Nanobody mutations against a Mucilaginibacter DUF4844 protein

The binder, a 112-residue nanobody, covers a mostly helical surface and an adjoining loop on a DUF4844 domain-containing protein from Mucilaginibacter. All structures here are modeled, and the effects on binding are estimates that no experiment has tested. Numbering runs sequentially along each chain and follows no antibody scheme.

Target: MKKLFIIILLFAAGISNKTFAQGDNAQARQQLHSFKIKAKLNPETGEVNYRGLSKPELQPKLNSLLNVVADDFIKISGDGVSSDKFEDYVRIGLTRFGPYYADLDLEDKKRICAYFTELMEDVNLESPDAILTNWINGYDPAVK

Starting binder: EVQLVESGGGLVQAGGSLRLSCVASGITFSGRVNAWYRQPPGNERDWVATIVSDLTDEADSVKGRFTVSRDNAKNTLYLQMNSLEPEDTATYYCWDFNEKIWGQGTLVTVSS

Folding the sequences together gives this model.
Amino acid sequence: MKKLFIIILLFAAGISNKTFAQGDNAQARQQLHSFKIKAKLNPETGEVNYRGLSKPELQPKLNSLLNVVADDFIKISGDGVSSDKFEDYVRIGLTRFGPYYADLDLEDKKRICAYFTELMEDVNLESPDAILTNWINGYDPAVK
Amino acid sequence: EVQLVESGGGLVQAGGSLRLSCVASGITFSGRVNAWYRQPPGNERDWVATIVSDLTDEADSVKGRFTVSRDNAKNTLYLQMNSLEPEDTATYYCWDFNEKIWGQGTLVTVSS
């Protein structure tokens, strides 16, 4: 529901030419702050239907790592920043999960990727699907 | 064959400095995601620092003391470690996110 409304609003308000709007920065910052407030990586029902982390005790740490990415996005938003720079911060953000990678099952990794997609949407950018897919399929030497 | 080789570790007194190097062969670091991790004795690996293109970030526990950098002409990743503390004692590993490989590690021991 929210994702469909966001897509419709973007199309309805969309401008085919590049524009720099002060309001877009303020909305993005508010969405990023809202992202930080919500509890993440807990069990969810409905469309998401997430069972929670394979190691539930990691939730506070991994939630905080997602919030650091939001803070990075807040810091760089507002300077006409390219999507490439936000994607670089996604790459940095994913490296922070390295110590926990062996403790994440596929459902956990997919849920984390959905949060990164949400962060990109909060700054009005497309999901970095290639980066996220590469991370899900990544090598973790602690496991092998 | 792609290899990462860490060097520059050793025994150092608290307050001292070390510069770690990671030399890559079989790949080019330029424009890639590289990171340093460390594994303290008897503990899990911790993230230390990441470099992507010209962007860097360091863990809060080492921010202001450690700096990650890369010399693309030498195909080498660096970790400059200043104001070393006994808690920095660990084996340090470099990581290439794009090739998803580790080096063998280099031991840093910080004595009080």

At the start, the binder's CDR2 lies against target D88, I92 and T95, its framework residues Y37 and W47 cover target P99, and its CDR3 reaches target L94, W135 and Y139. Every mutation is in the binder. Each candidate is built on and compared with the baseline, the best design so far.

The first candidate carries V52I and S53L, and predicted binding is greatly diminished. In the baseline, CDR2 residue V52 fits among target D88, R91 and I92, while S53 grazes D88. The mutant has no reliable pose, so crowding by the two larger side chains is only a guess.

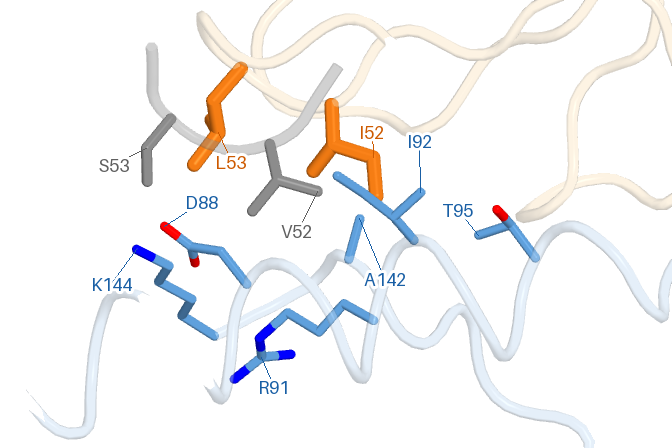
V52I and S53L near target D88, R91 and I92, with old side chains gray, new ones orange and target residues blue. Dashes in these pictures mark polar contacts in a single prediction; a bond that most other predictions lack is treated as absent in the text.

With T50Y and W95F, the target is expected to find the binder a much looser partner. T50 in CDR2 touches target I92 and hydrogen-bonds to T95, and W95 in CDR3 rests on target Y139 and P141. Tyrosine may be too long for threonine's place, but the model cannot position this candidate with confidence.

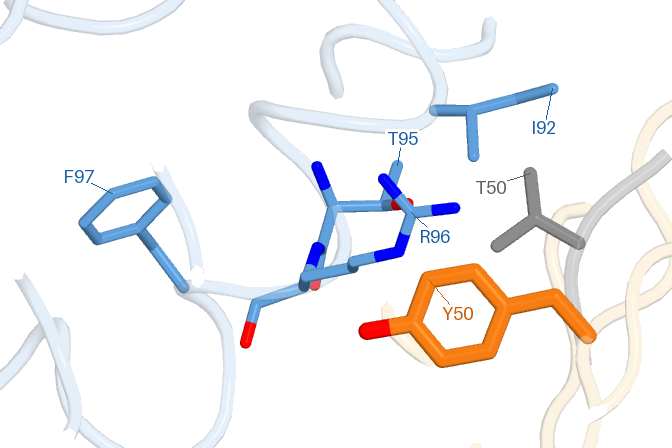
T50Y beside target I92, T95 and R96.

The model suggests that V33N, S53I, L55I and F97W leave affinity far lower than before. Besides S53, they replace three hydrophobic contacts: V33 in CDR1 on target R91, L55 in CDR2 on target K85, D88, Y89 and I92, and F97 in CDR3 on target L94 and W135. No dependable complex emerges, and no single mutation can be blamed.

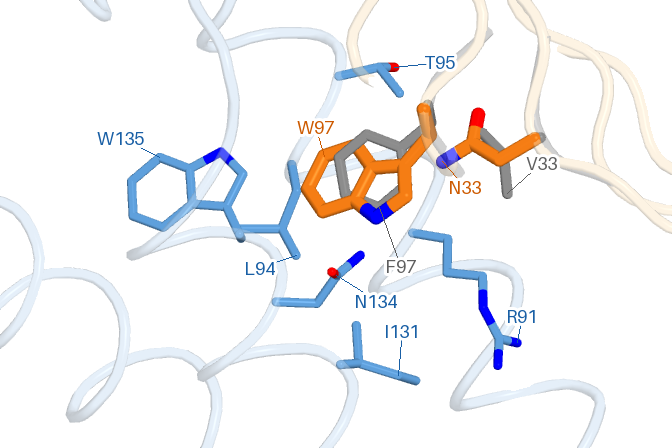
F97W and V33N, overlaid on the baseline pose, near target R91, L94 and W135.

In silico, T50W, S53L, F97I and K100R should lower affinity sharply. Baseline K100 in CDR3 hydrogen-bonds to target N134 and lies along G138 and Y139. Arginine keeps its charge with a different shape, while tryptophan adds much bulk where T50 meets the helix. The pose is too uncertain to show new contacts.

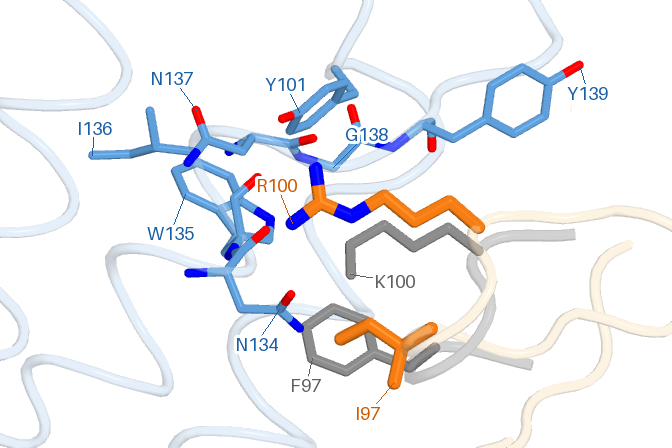
F97I and K100R, overlaid on the baseline pose, near target N134, W135 and Y139.

The prediction for S30G and R32N places them above the baseline. Neither CDR1 position holds a steady target contact before or after, so direct contacts do not explain the gain. The pose shifts, perhaps because the loop settles differently. Both mutations are carried forward.

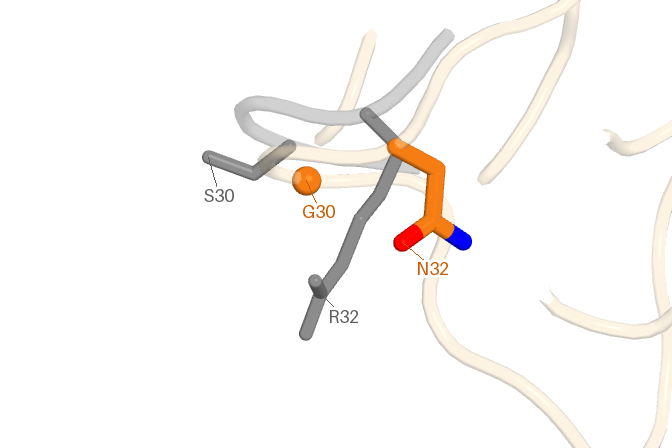
S30G and R32N, with no target residue close enough to draw.

If T50S and S53Y are made, the binder is predicted to bind much worse. Serine keeps the hydroxyl of T50 but lacks its methyl, which may help it fit against target I92 and T95. Tyrosine puts a large ring where S53 skims target D88. Without a trustworthy pose, either could be responsible.

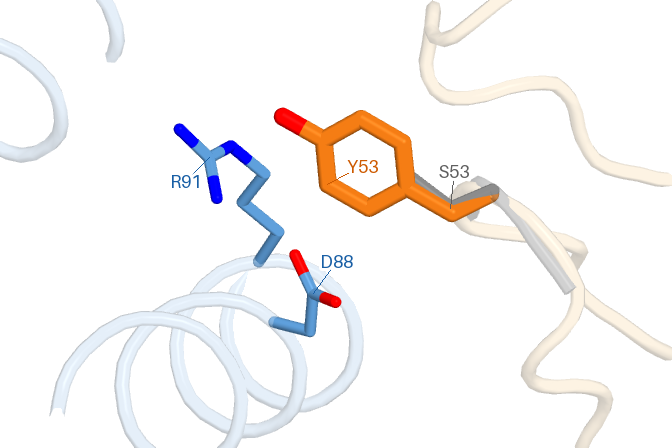
S53Y, overlaid on the baseline pose, near target D88 and R91.

The next candidate carries S53K and D57A in CDR2, and predicted binding is enhanced. Where serine hardly reached target D88, lysine lies against it and forms a salt bridge. Alanine keeps the contact D57 had with target I92 and gives up a salt bridge to R96, but also removes a negative charge close to target D72. Better charge matching plausibly explains the gain, and both mutations join the baseline.

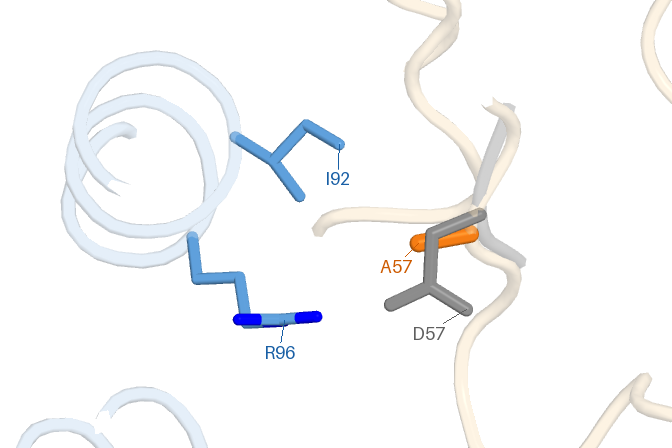
D57A beside target I92 and R96.

With T28P in CDR1 and E99S in CDR3, the target is expected to find the binder an essentially unchanged partner. Neither position steadily touches it in either form. Elsewhere, binder W95 and F97 gain contacts, binder K100 and W102 lose some, and K53 nears the like charge of target R91. These shifts may cancel, and the baseline stays.

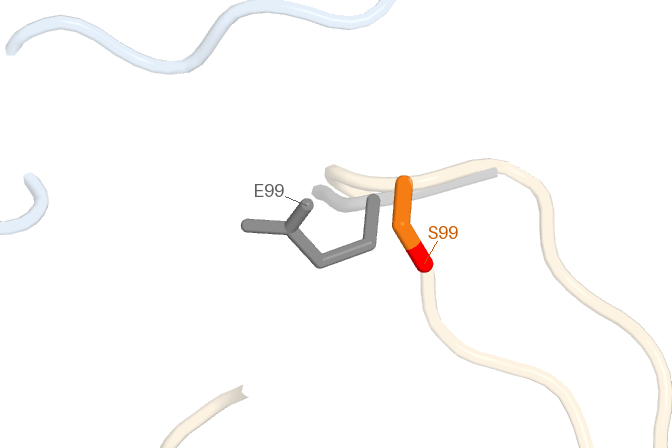
E99S, with the baseline binder overlaid on the new pose and no target residue close enough to draw.

The model suggests that V52L and L55D leave affinity much lower than before. L52 touches the same target residues as valine did. D55 gains a salt bridge to target K85 and a hydrogen bond to Y89, but loses leucine's contact with I92 and sits near the negative D88. The new polar bonds may not repay that repulsion and the lost hydrophobic cover.

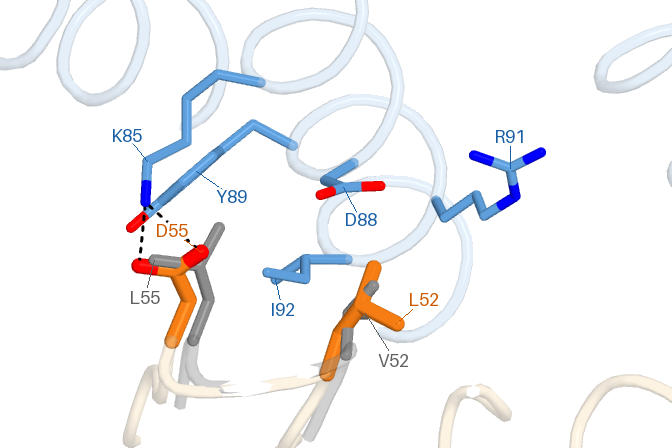
L55D and V52L among target K85, D88, Y89, R91 and I92.

In silico, T50V and L55M should lower affinity steeply. Valine has threonine's shape and still meets target I92 and T95, but cannot make the hydrogen bond to T95. Methionine adds target K85 and D88 to leucine's contacts with Y89 and I92. The missing bond is a likely cost, though methionine's flexibility could also contribute.

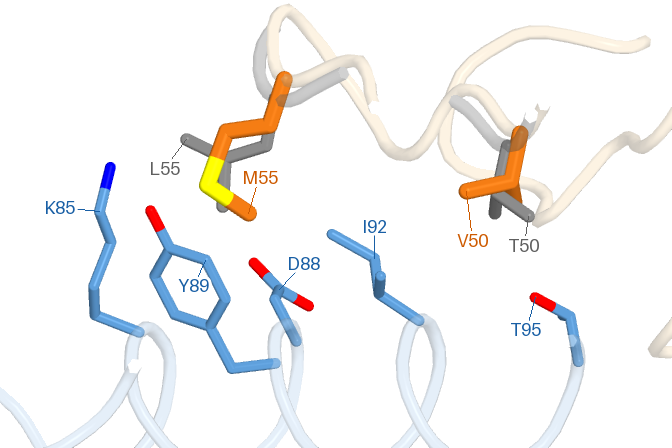
L55M and T50V near target K85, Y89, I92 and T95.

The prediction for L55Y and A57G places them far below the baseline. Tyrosine keeps target Y89 and reaches K85 and D88 but leaves I92, which glycine, lacking alanine's methyl, only brushes. Together they appear to uncover a hydrophobic side chain in the middle of the site.

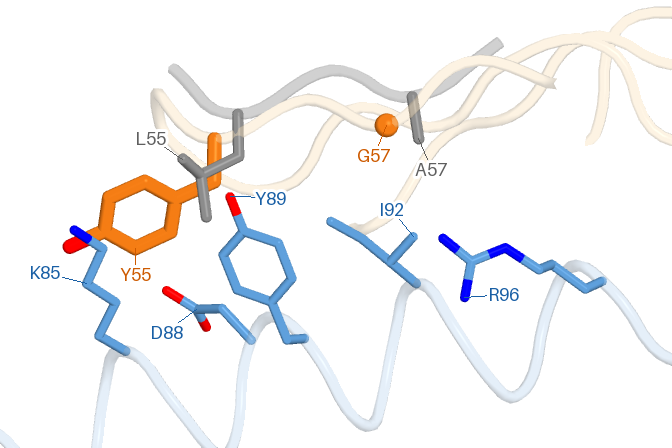
L55Y and A57G near target D88, Y89 and I92.

If V33H and I101Y are made, the binder is predicted to bind far worse. Baseline V33 rests on target R91, and I101 in CDR3 hydrogen-bonds through its backbone to target Y139. Both replacements are bulky rings that might disturb the fit, but the model finds no convincing pose to show how.

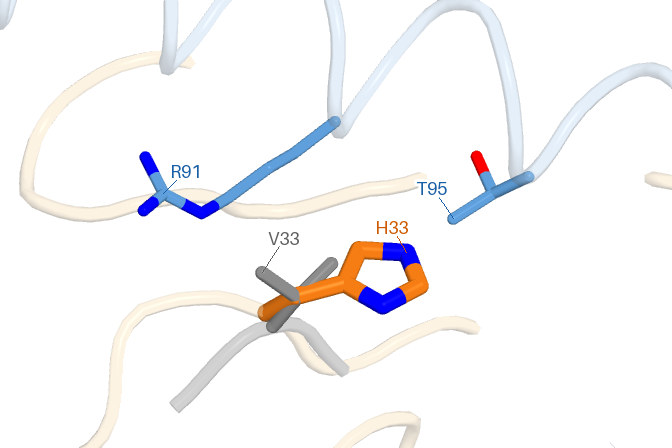
V33H, overlaid on the baseline pose, near target R91 and T95.

Another candidate carries N34V, E58Y, F97L and E99S, and predicted binding is enhanced. Positions 34 in CDR1 and 58 in CDR2 stay clear of the target, and S99 just grazes target Y139. L97 keeps phenylalanine's contacts with target L94 and T95 and trades W135 for R91. Binder A35, L55 and W95 gain target T95, K85 and G98 respectively, while binder K100 loses a hydrogen bond to N134 and W102 leaves P141. The smaller leucine may let the binder settle against the helix, but its share of the gain is unknown. All four are carried forward.

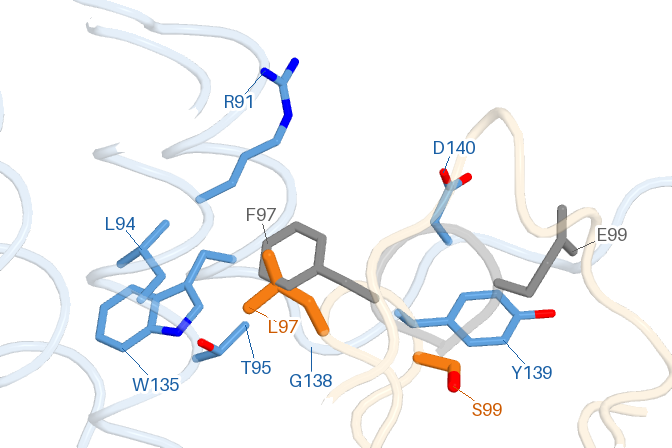
F97L and E99S near target R91, L94, T95, W135 and Y139.

With L55V and K100P, the target is expected to find the binder a looser partner. Valine keeps target Y89 and exchanges K85 for I92. In this baseline, K100 lies along target Y101, W135 and G138 and hydrogen-bonds to the backbone of N134 and W135. Proline can donate no hydrogen bond and only skims G138 and Y139, while binder W95 and W102 also lose contacts. Loss of the lysine anchor is the likelier cause.

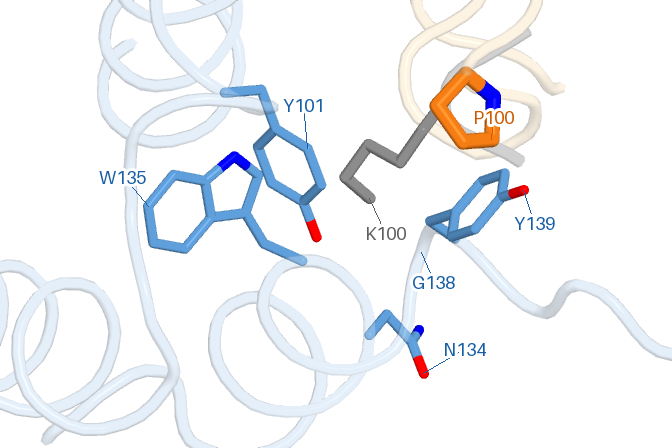
K100P near target Y101, N134, W135 and G138.

The model suggests that I27V and A57G leave affinity about where it was. Position 27 in CDR1 has no steady target contact either way, and glycine again weakens the contact with target I92. Alanine's methyl thus seems dispensable, which points to L55Y as the main cost in the earlier pairing, although that baseline differed. Neither mutation is kept.

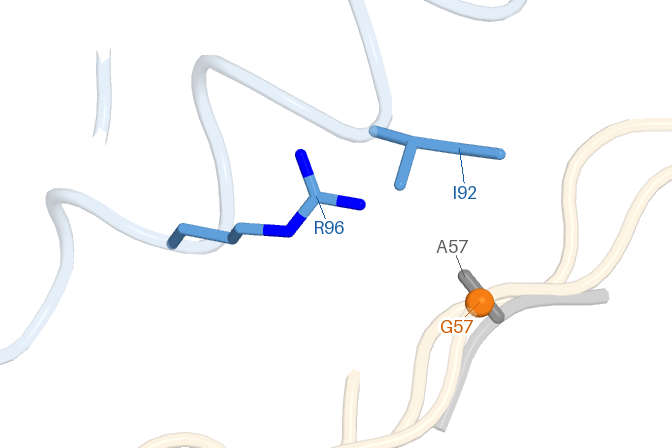
A57G beside target I92 and R96.

In silico, G26R, A35V, T50I and W95F should lower affinity greatly. Position 26 stays off the target. V35 in CDR1 has less contact with target T95 than alanine had, I50 keeps threonine's neighbors but not its hydrogen bond, and F95 meets target P141 where tryptophan met G98 and Y101. The pose shifts, and binder Y37 loses its hydrogen bond to the T95 backbone and its hold on G98 and P99. New contacts from binder W47, L55 and L97 apparently cannot compensate.

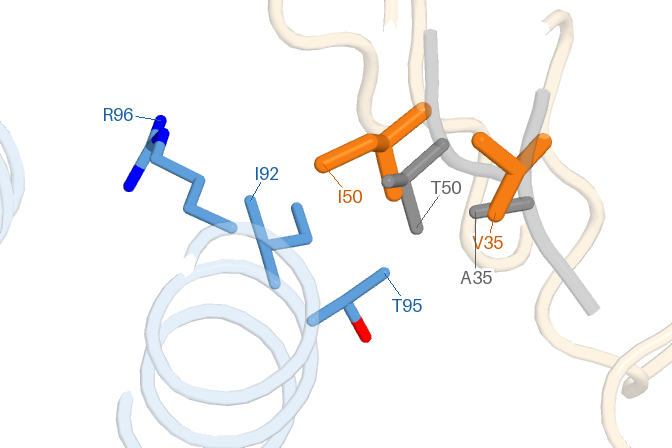
T50I and A35V near target I92, T95 and R96.

The best design overall carries S30G, R32N, N34V, S53K, D57A, E58Y, F97L and E99S. It is predicted to bind far better than the starting nanobody, and its interface is modeled with confidence.

Final binder: EVQLVESGGGLVQAGGSLRLSCVASGITFGGNVVAWYRQPPGNERDWVATIVKDLTAYADSVKGRFTVSRDNAKNTLYLQMNSLEPEDTATYYCWDLNSKIWGQGTLVTVSS

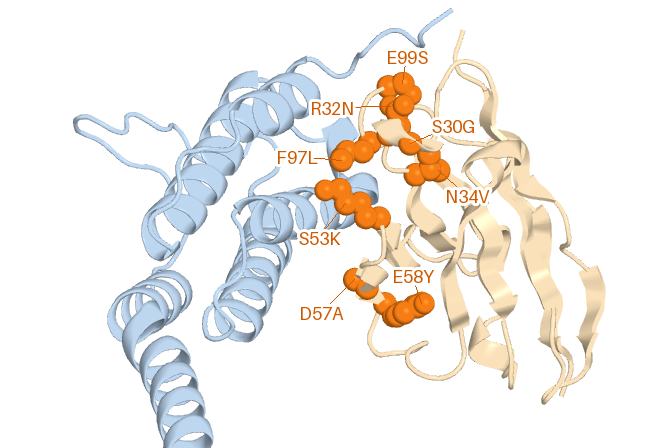
The final complex, with the target pale blue, the binder pale orange and side chains that differ from the start as orange spheres.

The predictions favor a binder that holds target T95 with two hydrogen bonds, one from T50 and one from Y37 to the backbone. Around these they favor compact hydrophobic side chains: V33, V52 and L97 against target R91, L55 on K85 and Y89, and a small uncharged residue at 57 beside I92. Binder W47 covers target R96, and W95 and W102 cover G98. Lysine suits position 53, opposite target D88, and position 100, where it reaches the backbone of N134 and W135.

They disfavor replacing T50 or L55, since every such candidate falls behind, even with conservative substitutions. The same goes for hydrophobic or aromatic residues at 53, polar residues at 33, larger residues at 52, phenylalanine at 95 and proline at 100. All of these come paired with other mutations, so each warning is an inference.